Q: The target is bacterial ribosomal RNA small subunit methyltransferase H.

Target sequence: MIFHQPALLKETIDFLKVEPGQIFIDTTLGGGGHAQEIIRRGGLVIGIDQDPEALVRAQKKLRSACPVVLSDKQRTTINQTSGFNQKPFCLVEDNFANLTEITQKLKIAKVAGILFDLGTSYHQLTSNQRGFSFESDQLDMRMSPKLEVTAADLVAALSEKELSQIFTKFSQEEKAKSIARAIVKERKIAPIRSGKRLAKIVSKATGKRKGKIHPATKVFQALRIAVNDELGNLEKGLRQAVPLLDQNGRLAIISFHEGEDRLVKNFFCQQEKEKKLTIITKKPIVPKKKEIEKNPRSRSAKLRVAQKRL

Starting minibinder: MDLEEWLKTLSREEKEELKREFFEEFDVRYDPDVDHDEDEAILYWRFILFLAREFLRAQRRAEQ

Computed backbone of the complex, before any changes:
Amino acid sequence: MIFHQPALLKETIDFLKVEPGQIFIDTTLGGGGHAQEIIRRGGLVIGIDQDPEALVRAQKKLRSACPVVLSDKQRTTINQTSGFNQKPFCLVEDNFANLTEITQKLKIAKVAGILFDLGTSYHQLTSNQRGFSFESDQLDMRMSPKLEVTAADLVAALSEKELSQIFTKFSQEEKAKSIARAIVKERKIAPIRSGKRLAKIVSKATGKRKGKIHPATKVFQALRIAVNDELGNLEKGLRQAVPLLDQNGRLAIISFHEGEDRLVKNFFCQQEKEKKLTIITKKPIVPKKKEIEKNPRSRSAKLRVAQKRL
Amino acid sequence: MDLEEWLKTLSREEKEELKREFFEEFDVRYDPDVDHDEDEAILYWRFILFLAREFLRAQRRAEQ
Repeated sequence: MIFHQPALLKETIDFLKVEPGQIFIDTTLGGGGHAQEIIRRGGLVIGIDQDPEALVRAQKKLRSACPVVLSDKQRTTINQTSGFNQKPFCLVEDNFANLTEITQKLKIAKVAGILFDLGTSYHQLTSNQRGFSFESDQLDMRMSPKLEVTAADLVAALSEKELSQIFTKFSQEEKAKSIARAIVKERKIAPIRSGKRLAKIVSKATGKRKGKIHPATKVFQALRIAVNDELGNLEKGLRQAVPLLDQNGRLAIISFHEGEDRLVKNFFCQQEKEKKLTIITKKPIVPKKKEIEKNPRSRSAKLRVAQKRL
Repeated sequence: MDLEEWLKTLSREEKEELKREFFEEFDVRYDPDVDHDEDEAILYWRFILFLAREFLRAQRRAEQ
């Protein structure tokens, strides 16, 4: 099973300041890369992912990578905390927008750190190919099977104005109006139910673009954000994360586009004004050239870290 | 029929019920310490997405 390497892995875990026996929440578990490193440094992980396929993959990885020898402090925490079941990890199928409910069910009041890697979901979904690719026979884009509205549903239901606004606001698509008009015209002829058909419509409406990205990249990104309420869920998750932090606990977020980064930056700024957090990374941490060469998907990654105030 | 056209078919009473259901589902007023931090654009799009879901539910009911 192939999984993507997390961007900024070493930097992120270094900034979390893992001490043996401490509990961390990985809100975007994915393939388990961050969780594995936290455990290797002596921590314990509550791993959250809304995709049950990701949880299966992460569980296999963490079981094989976690030798039977645990530190004394890890064993003590495992014995004192329900849900770990003699392992240094506890995995939960849920959305990180529900952090408060998740931790209440586990009877955990405070943790030493919380991580959001917003690129993890994108990497999984591209390997899963459930309507996220330009070649897909479906136009779904739901990260959770519990969601009711697909990308095909949005493309069918939203007005030309609403489609244009989504493309502009969520992906800064410069040709949003032309694309929205083309979609509305084409859906009157036949339903748009495949990624392949949508990508063709968008490519025709935009013509040749400068640069090397596929003509439909921004449209697909915008529909992904809309289908999954990605920015709303991020805002809700961040609000719930701060009360869960222990004294001096750290909150780390890796964002992959402007909308995510702006939301995180503004949230940290407001929390610092309210004297709830201290911003640790005044400027975001970005990958070095060597990391981008090895993992091109890391190019857009930005790490921001803040610490709970006393 | 699209979402905008569907909304025009609703009575005032039906529109107010949708707003109550949205407020109940998303509970945006339970944390006054962070209400100032909420992006107006994020809330607007949550509402639009909620309405799209309700429109699709209404279409499914009409097909039964």

All structures and binding outcomes here are computed, not measured. What does D2T do to the binder?

A: Predicted affinity increases, and this variant becomes the running best. Binder Asp2, in a loop, lies against target Ser159 and forms a salt bridge with Arg187. Threonine only grazes target Ala157 and Arg187, so the contacts do not explain the gain.

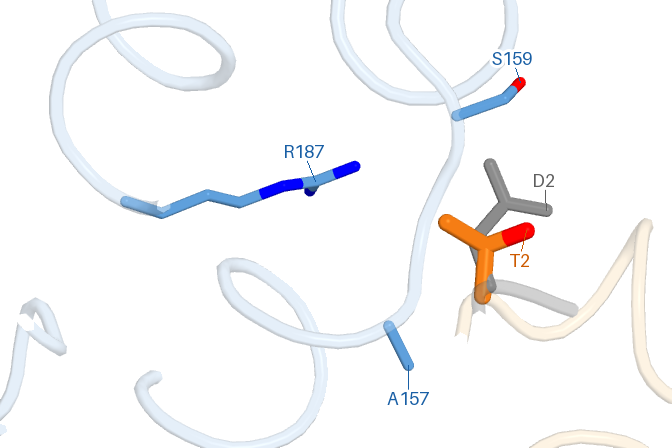
D2T near target Ala157, Ser159 and Arg187, with the old side chain gray, the new one orange and target residues blue. The close-ups each come from a single predicted structure, whose polar contacts are dashed; the text goes by what most predictions agree on, which may be fewer bonds.

Q: What about R53N, in the binder's third helix?

A: Predicted affinity decreases, so Arg53 stays. Arginine rests against target Glu148 and Val149, whereas asparagine reaches only Val149. A long, positive side chain probably suits the acidic Glu148 better.

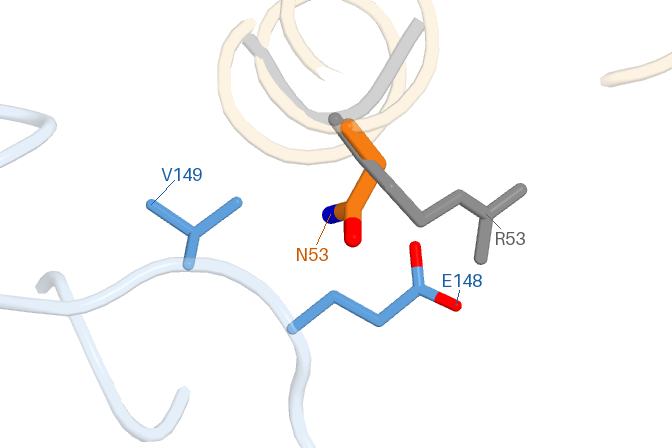
R53N beside target Glu148 and Val149.

Q: How do D37P, D39S and A52V fare together?

A: They increase predicted affinity and are all carried forward. In the third helix, Val52 keeps alanine's contact with target Val149 and adds Leu154, plausibly filling out a hydrophobic patch. In the binder's loop, Pro37 has no stable target contact and Ser39 just brushes target Glu235. Binder Arg53 gains a salt bridge to target Glu148, while binder Arg46 loses its packing against Asp229. No single replacement can take the credit.

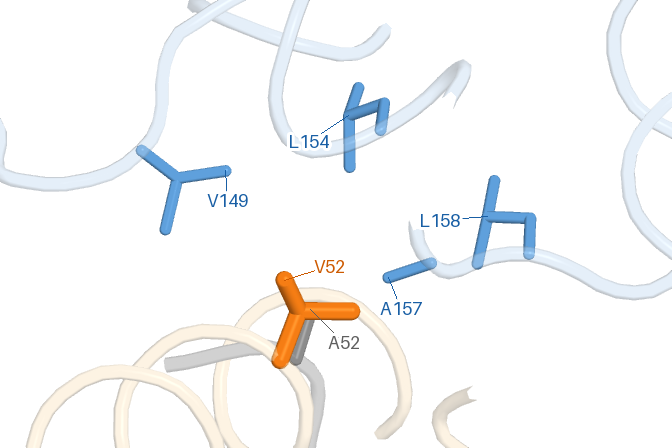
A52V among target Val149, Leu154, Ala157 and Leu158.

Q: And E38G, in that same loop?

A: Predicted affinity is essentially unchanged, and the running best keeps Glu38. Neither residue holds a steady contact with the target in this comparison, although binder Arg46 settles back against target Asp229.

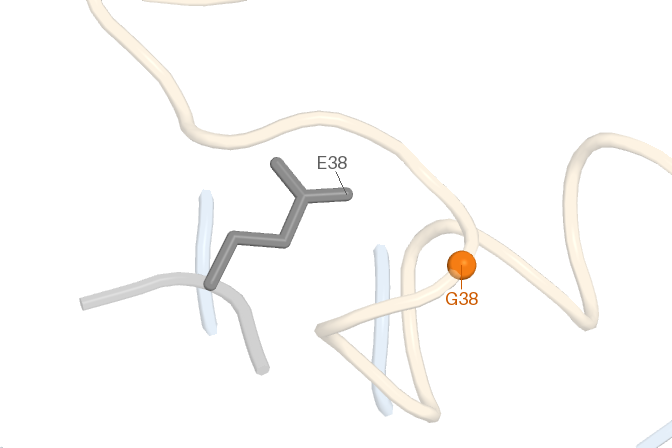
E38G, with the old binder laid onto the new pose and no target residue close enough to draw.

Q: What happens with S39E, Y44F and L56Y?

A: This combination decreases predicted affinity and is set aside. Binder Glu39 forms a salt bridge with target Arg239 but sits near the like-charged Glu235. Phe44, like the tyrosine, hardly meets target Gln165. Tyr56 hydrogen-bonds to the backbone of target Asp153 and trades leucine's Val149 contact for Ala157. Binder Arg53 also loses its salt bridge to Glu148. Repulsion or the lost contacts could be responsible.

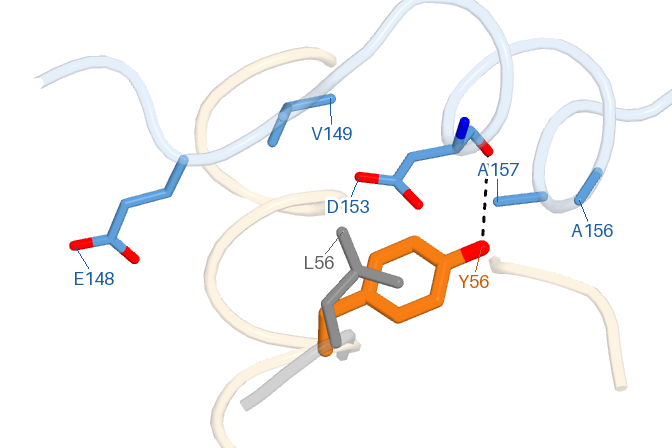
L56Y with target Glu148, Val149, Asp153, Ala156 and Ala157.

Q: What do the loop replacements V34L, H36G and P37D do?

A: They leave predicted affinity about level, so none is kept. Binder Val34 skims target Arg239, and none of the new residues engages the target steadily. Binder Leu49 gains contact with target Asp229, without evident net benefit.

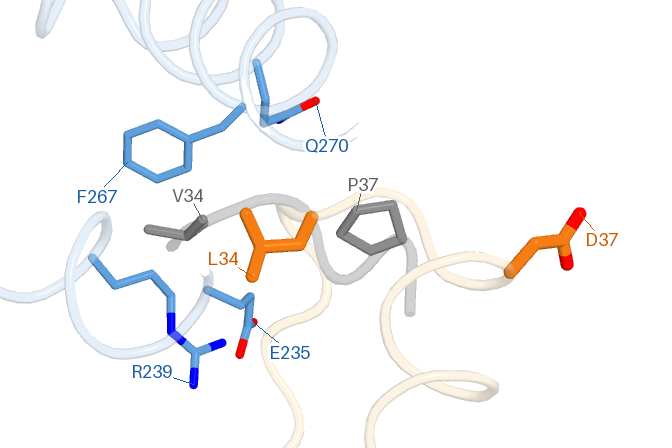
V34L and P37D near target Glu235, Arg239, Phe267 and Gln270, with the old binder laid onto the new pose.

Q: How does I42V compare?

A: Predicted affinity holds steady, and Ile42 remains. At this third-helix position, the smaller valine still meets target Leu231 and also touches Gly232, suggesting that either branched hydrophobic side chain serves.

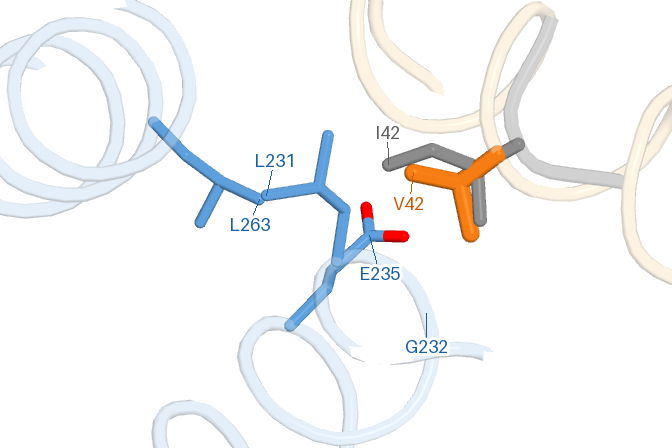
I42V beside target Leu231, Gly232, Glu235 and Leu263.

Q: What comes of R46L, V52K and F55Y?

A: Predicted affinity decreases sharply, and the running best stands. The variant cannot be placed reliably on the target, so only the old contacts offer clues. Binder Arg46 forms a salt bridge with target Asp229 and a hydrogen bond to the Gly232 backbone, neither possible for a leucine side chain. Lys52 would put a charge where valine meets the target's hydrophobic Val149 and Leu154, while Tyr55 adds a hydroxyl to the ring lying on target Ala157. Any of these may contribute.

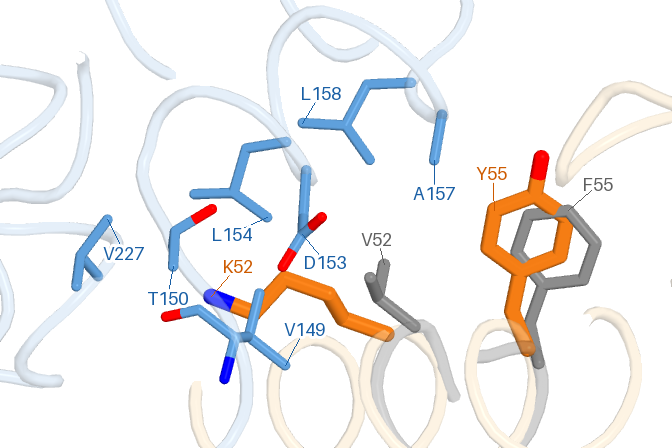
V52K and F55Y near target Val149, Leu154 and Ala157, with the variant laid onto the earlier design's pose.

Q: What is the effect of A41F?

A: It increases predicted affinity and joins the running best. Binder Ala41, in the third helix, makes no lasting target contact, but phenylalanine reaches target Gln165, Ile166, Lys169 and Phe170. The ring probably covers nonpolar surface that alanine is too short to reach. Binder Tyr44 now meets and hydrogen-bonds to target Gln165, and binder Arg46 leans on Asp229, though binder Arg53 loses its salt bridge to Glu148.

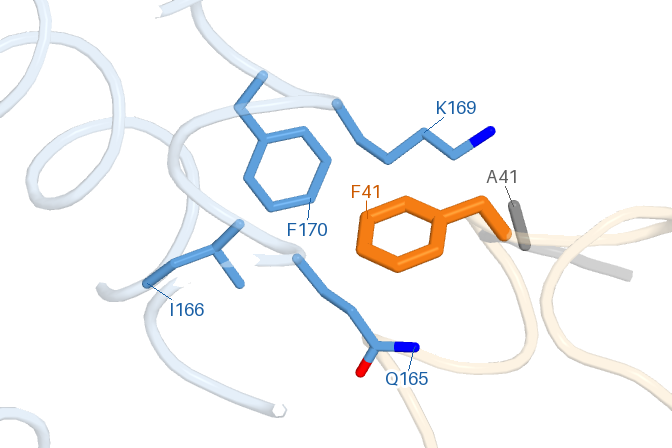
A41F with target Gln165, Ile166, Lys169 and Phe170.

Q: And F55L?

A: There is no appreciable change in predicted affinity, so Phe55 stays. Its ring rests on target Ala157, which leucine scarcely reaches. That contact appears to contribute little.

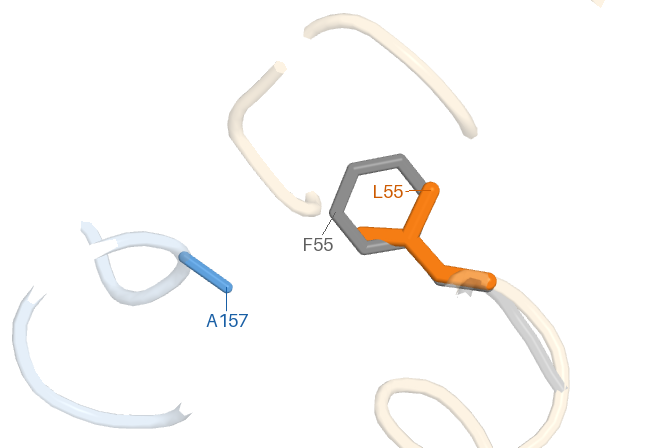
F55L beside target Ala157.

Q: How does the variant with Y44H, W45I and L56H do?

A: It shows a large decrease in predicted affinity and is dropped. Binder Trp45 nestles among target Leu154, Leu158, Ile166, Phe170 and Ala226, and hydrogen-bonds to the Ala226 backbone. Isoleucine loses that bond and the leucine contacts. His44 gives up tyrosine's hydrogen bond to target Gln165, and His56 keeps target Asp153 but loses Val149.

The binder's Val52 and Arg53 also lose hydrophobic contacts, while its loop picks up target Arg262 and Asn266. Poorer packing along the helix is a likely cause, though the replacements cannot be separated.

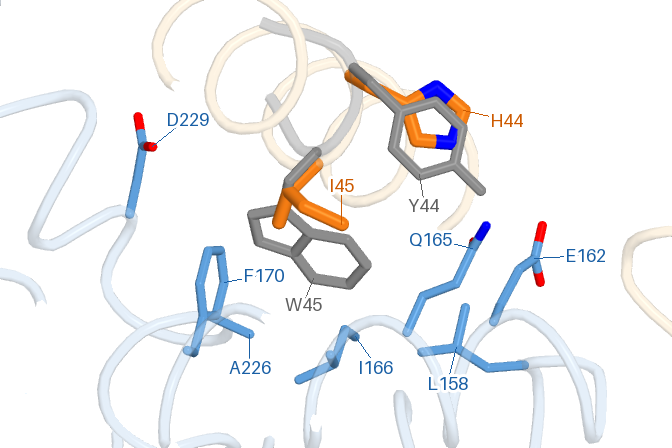
W45I and Y44H among target Leu158, Gln165, Ile166, Phe170 and Ala226.

Q: What about E38W, I48D and R53N?

A: Predicted affinity decreases, and none is carried forward. In the running best, binder Glu38 has a salt bridge with target Lys169. Tryptophan exchanges it for broad contact, including target Phe170, Leu231 and Leu263, and a hydrogen bond to the Gly259 backbone. However, Asp48 puts a negative charge near target Glu162, which isoleucine merely grazes.

Asn53 hydrogen-bonds to target Glu148 this time, but binder Arg60 loses its salt bridge there and binder Tyr44 loses packing against Gln165. Unfavorable electrostatics may outweigh the added contact.

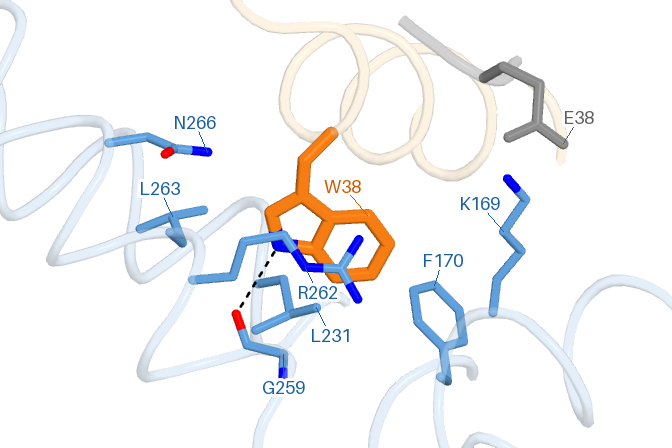
E38W near target Lys169, Phe170, Leu231, Gly259, Arg262 and Leu263, with the old binder laid onto the new pose.

Q: What follows from L3W, S39D and E40D?

A: Predicted affinity increases, making this the running best. In the first helix, binder Leu3 has a backbone-to-backbone hydrogen bond with target Ala157. Tryptophan instead lies against Ala157 and hydrogen-bonds to target Glu162. Binder loop positions 39 and 40 have no steady target contact before or after, and binder Tyr44, Leu49 and Phe55 lose some packing. Trp3 makes the visible new contacts, but its effect is not isolated from the loop replacements.

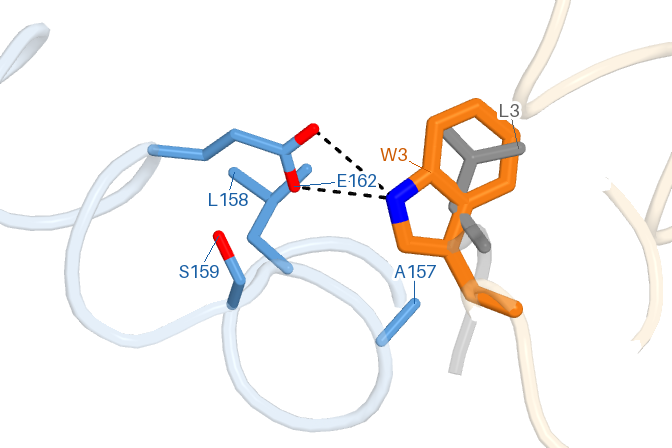
L3W beside target Ala157, Leu158, Ser159 and Glu162.

Q: What does Y44F do on its own?

A: Predicted affinity stays much the same, and Tyr44 is retained. Removing the hydroxyl removes the hydrogen bond to target Gln165 and leaves only a glancing contact, so that bond seems to be worth little.

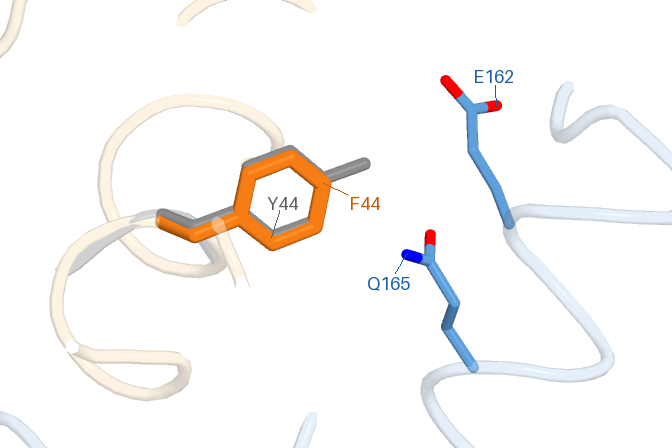
Y44F near target Glu162 and Gln165.

Q: How about F41D, W45K and L49W?

A: Together they decrease predicted affinity steeply and are not kept. No dependable bound arrangement emerges, so the new contacts are unknown. Charged residues replace the binder rings that cover target Ile166 and Phe170, and a bulky tryptophan replaces the leucine beside target Val149. Burying charge is costly, and crowding may add to the penalty.

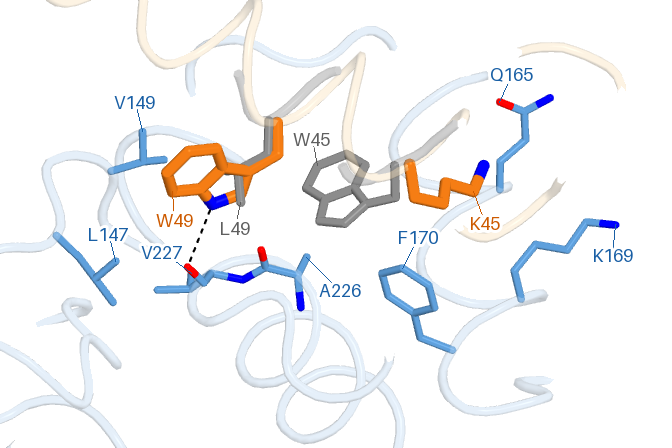
W45K and L49W with target Val149, Gln165, Lys169, Phe170, Ala226 and Val227.

Q: And F41Q, R46M and L49V?

A: Predicted affinity decreases greatly, leaving the running best unchanged. Of phenylalanine's target partners, Gln41 keeps only Lys169. Met46 still lies against target Asp229 and Gly232 but lacks arginine's salt bridge and hydrogen bond. Val49 retains target Val149 and adds Ala226.

Binder Trp45 also loses target Leu154 and Leu158, and binder Tyr44 its hydrogen bond. The lost aromatic packing and charge pairing probably outweigh gains elsewhere, such as binder Ile42 meeting target Leu263.

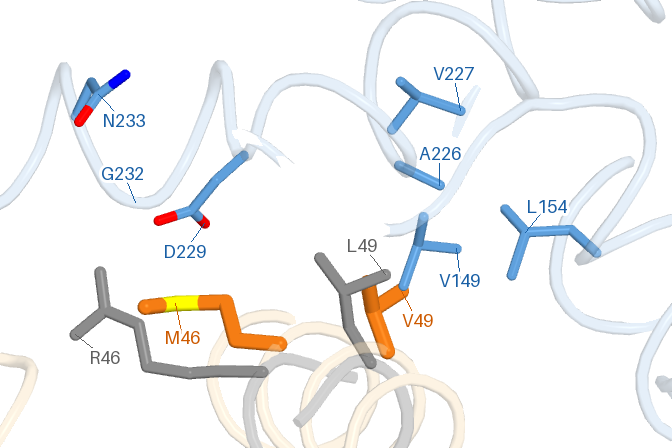
R46M and L49V among target Val149, Ala226, Asp229 and Gly232.

Q: Which design is best overall?

A: It carries D2T, L3W, D37P, E40D, A41F and A52V, with position 39 back at its starting aspartate. Its predicted affinity is far higher than the starting design's, and its interface is modelled with confidence.

Final sequence: MTWEEWLKTLSREEKEELKREFFEEFDVRYDPDVDHPEDDFILYWRFILFLVREFLRAQRRAEQ

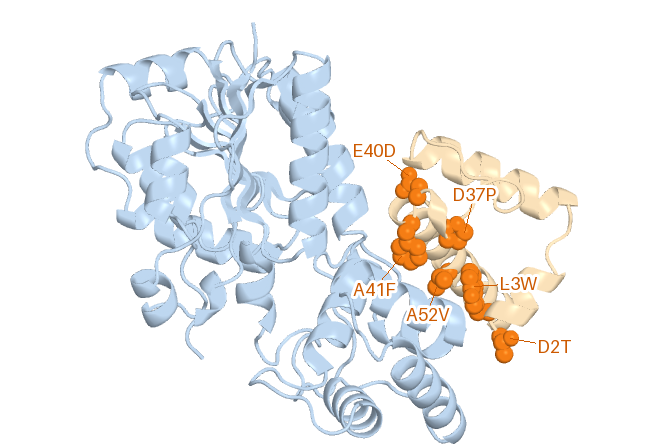
The whole final complex, with the target pale blue, the binder pale orange and side chains that differ from the start as orange spheres.

Q: What does this target want from a binder?

A: The predictions favor a hydrophobic face on the binder's third helix. Aromatic Phe41 and Trp45 cover the target patch around Ile166 and Phe170, with the clearest single-replacement evidence for Phe41. Aliphatic Leu49, Val52 and Leu56 gather around target Val149, and either isoleucine or valine at position 42 suits target Leu231.

Around that face, they favor arginines opposite acidic residues: binder Arg46 at target Asp229, and binder Arg53, Arg57 and Arg60 at target Glu148. The first helix adds Trp3 beside target Ala157 and Glu162. Binder position 44 tolerates phenylalanine, position 55 tolerates leucine, and the loop before the third helix accepts several replacements.

Judging mostly from combined replacements, the predictions disfavor charged or polar residues on the hydrophobic face, a smaller side chain at binder position 45, removal of binder Arg46 or Arg53, and negative charges close to target Glu162 or Glu235.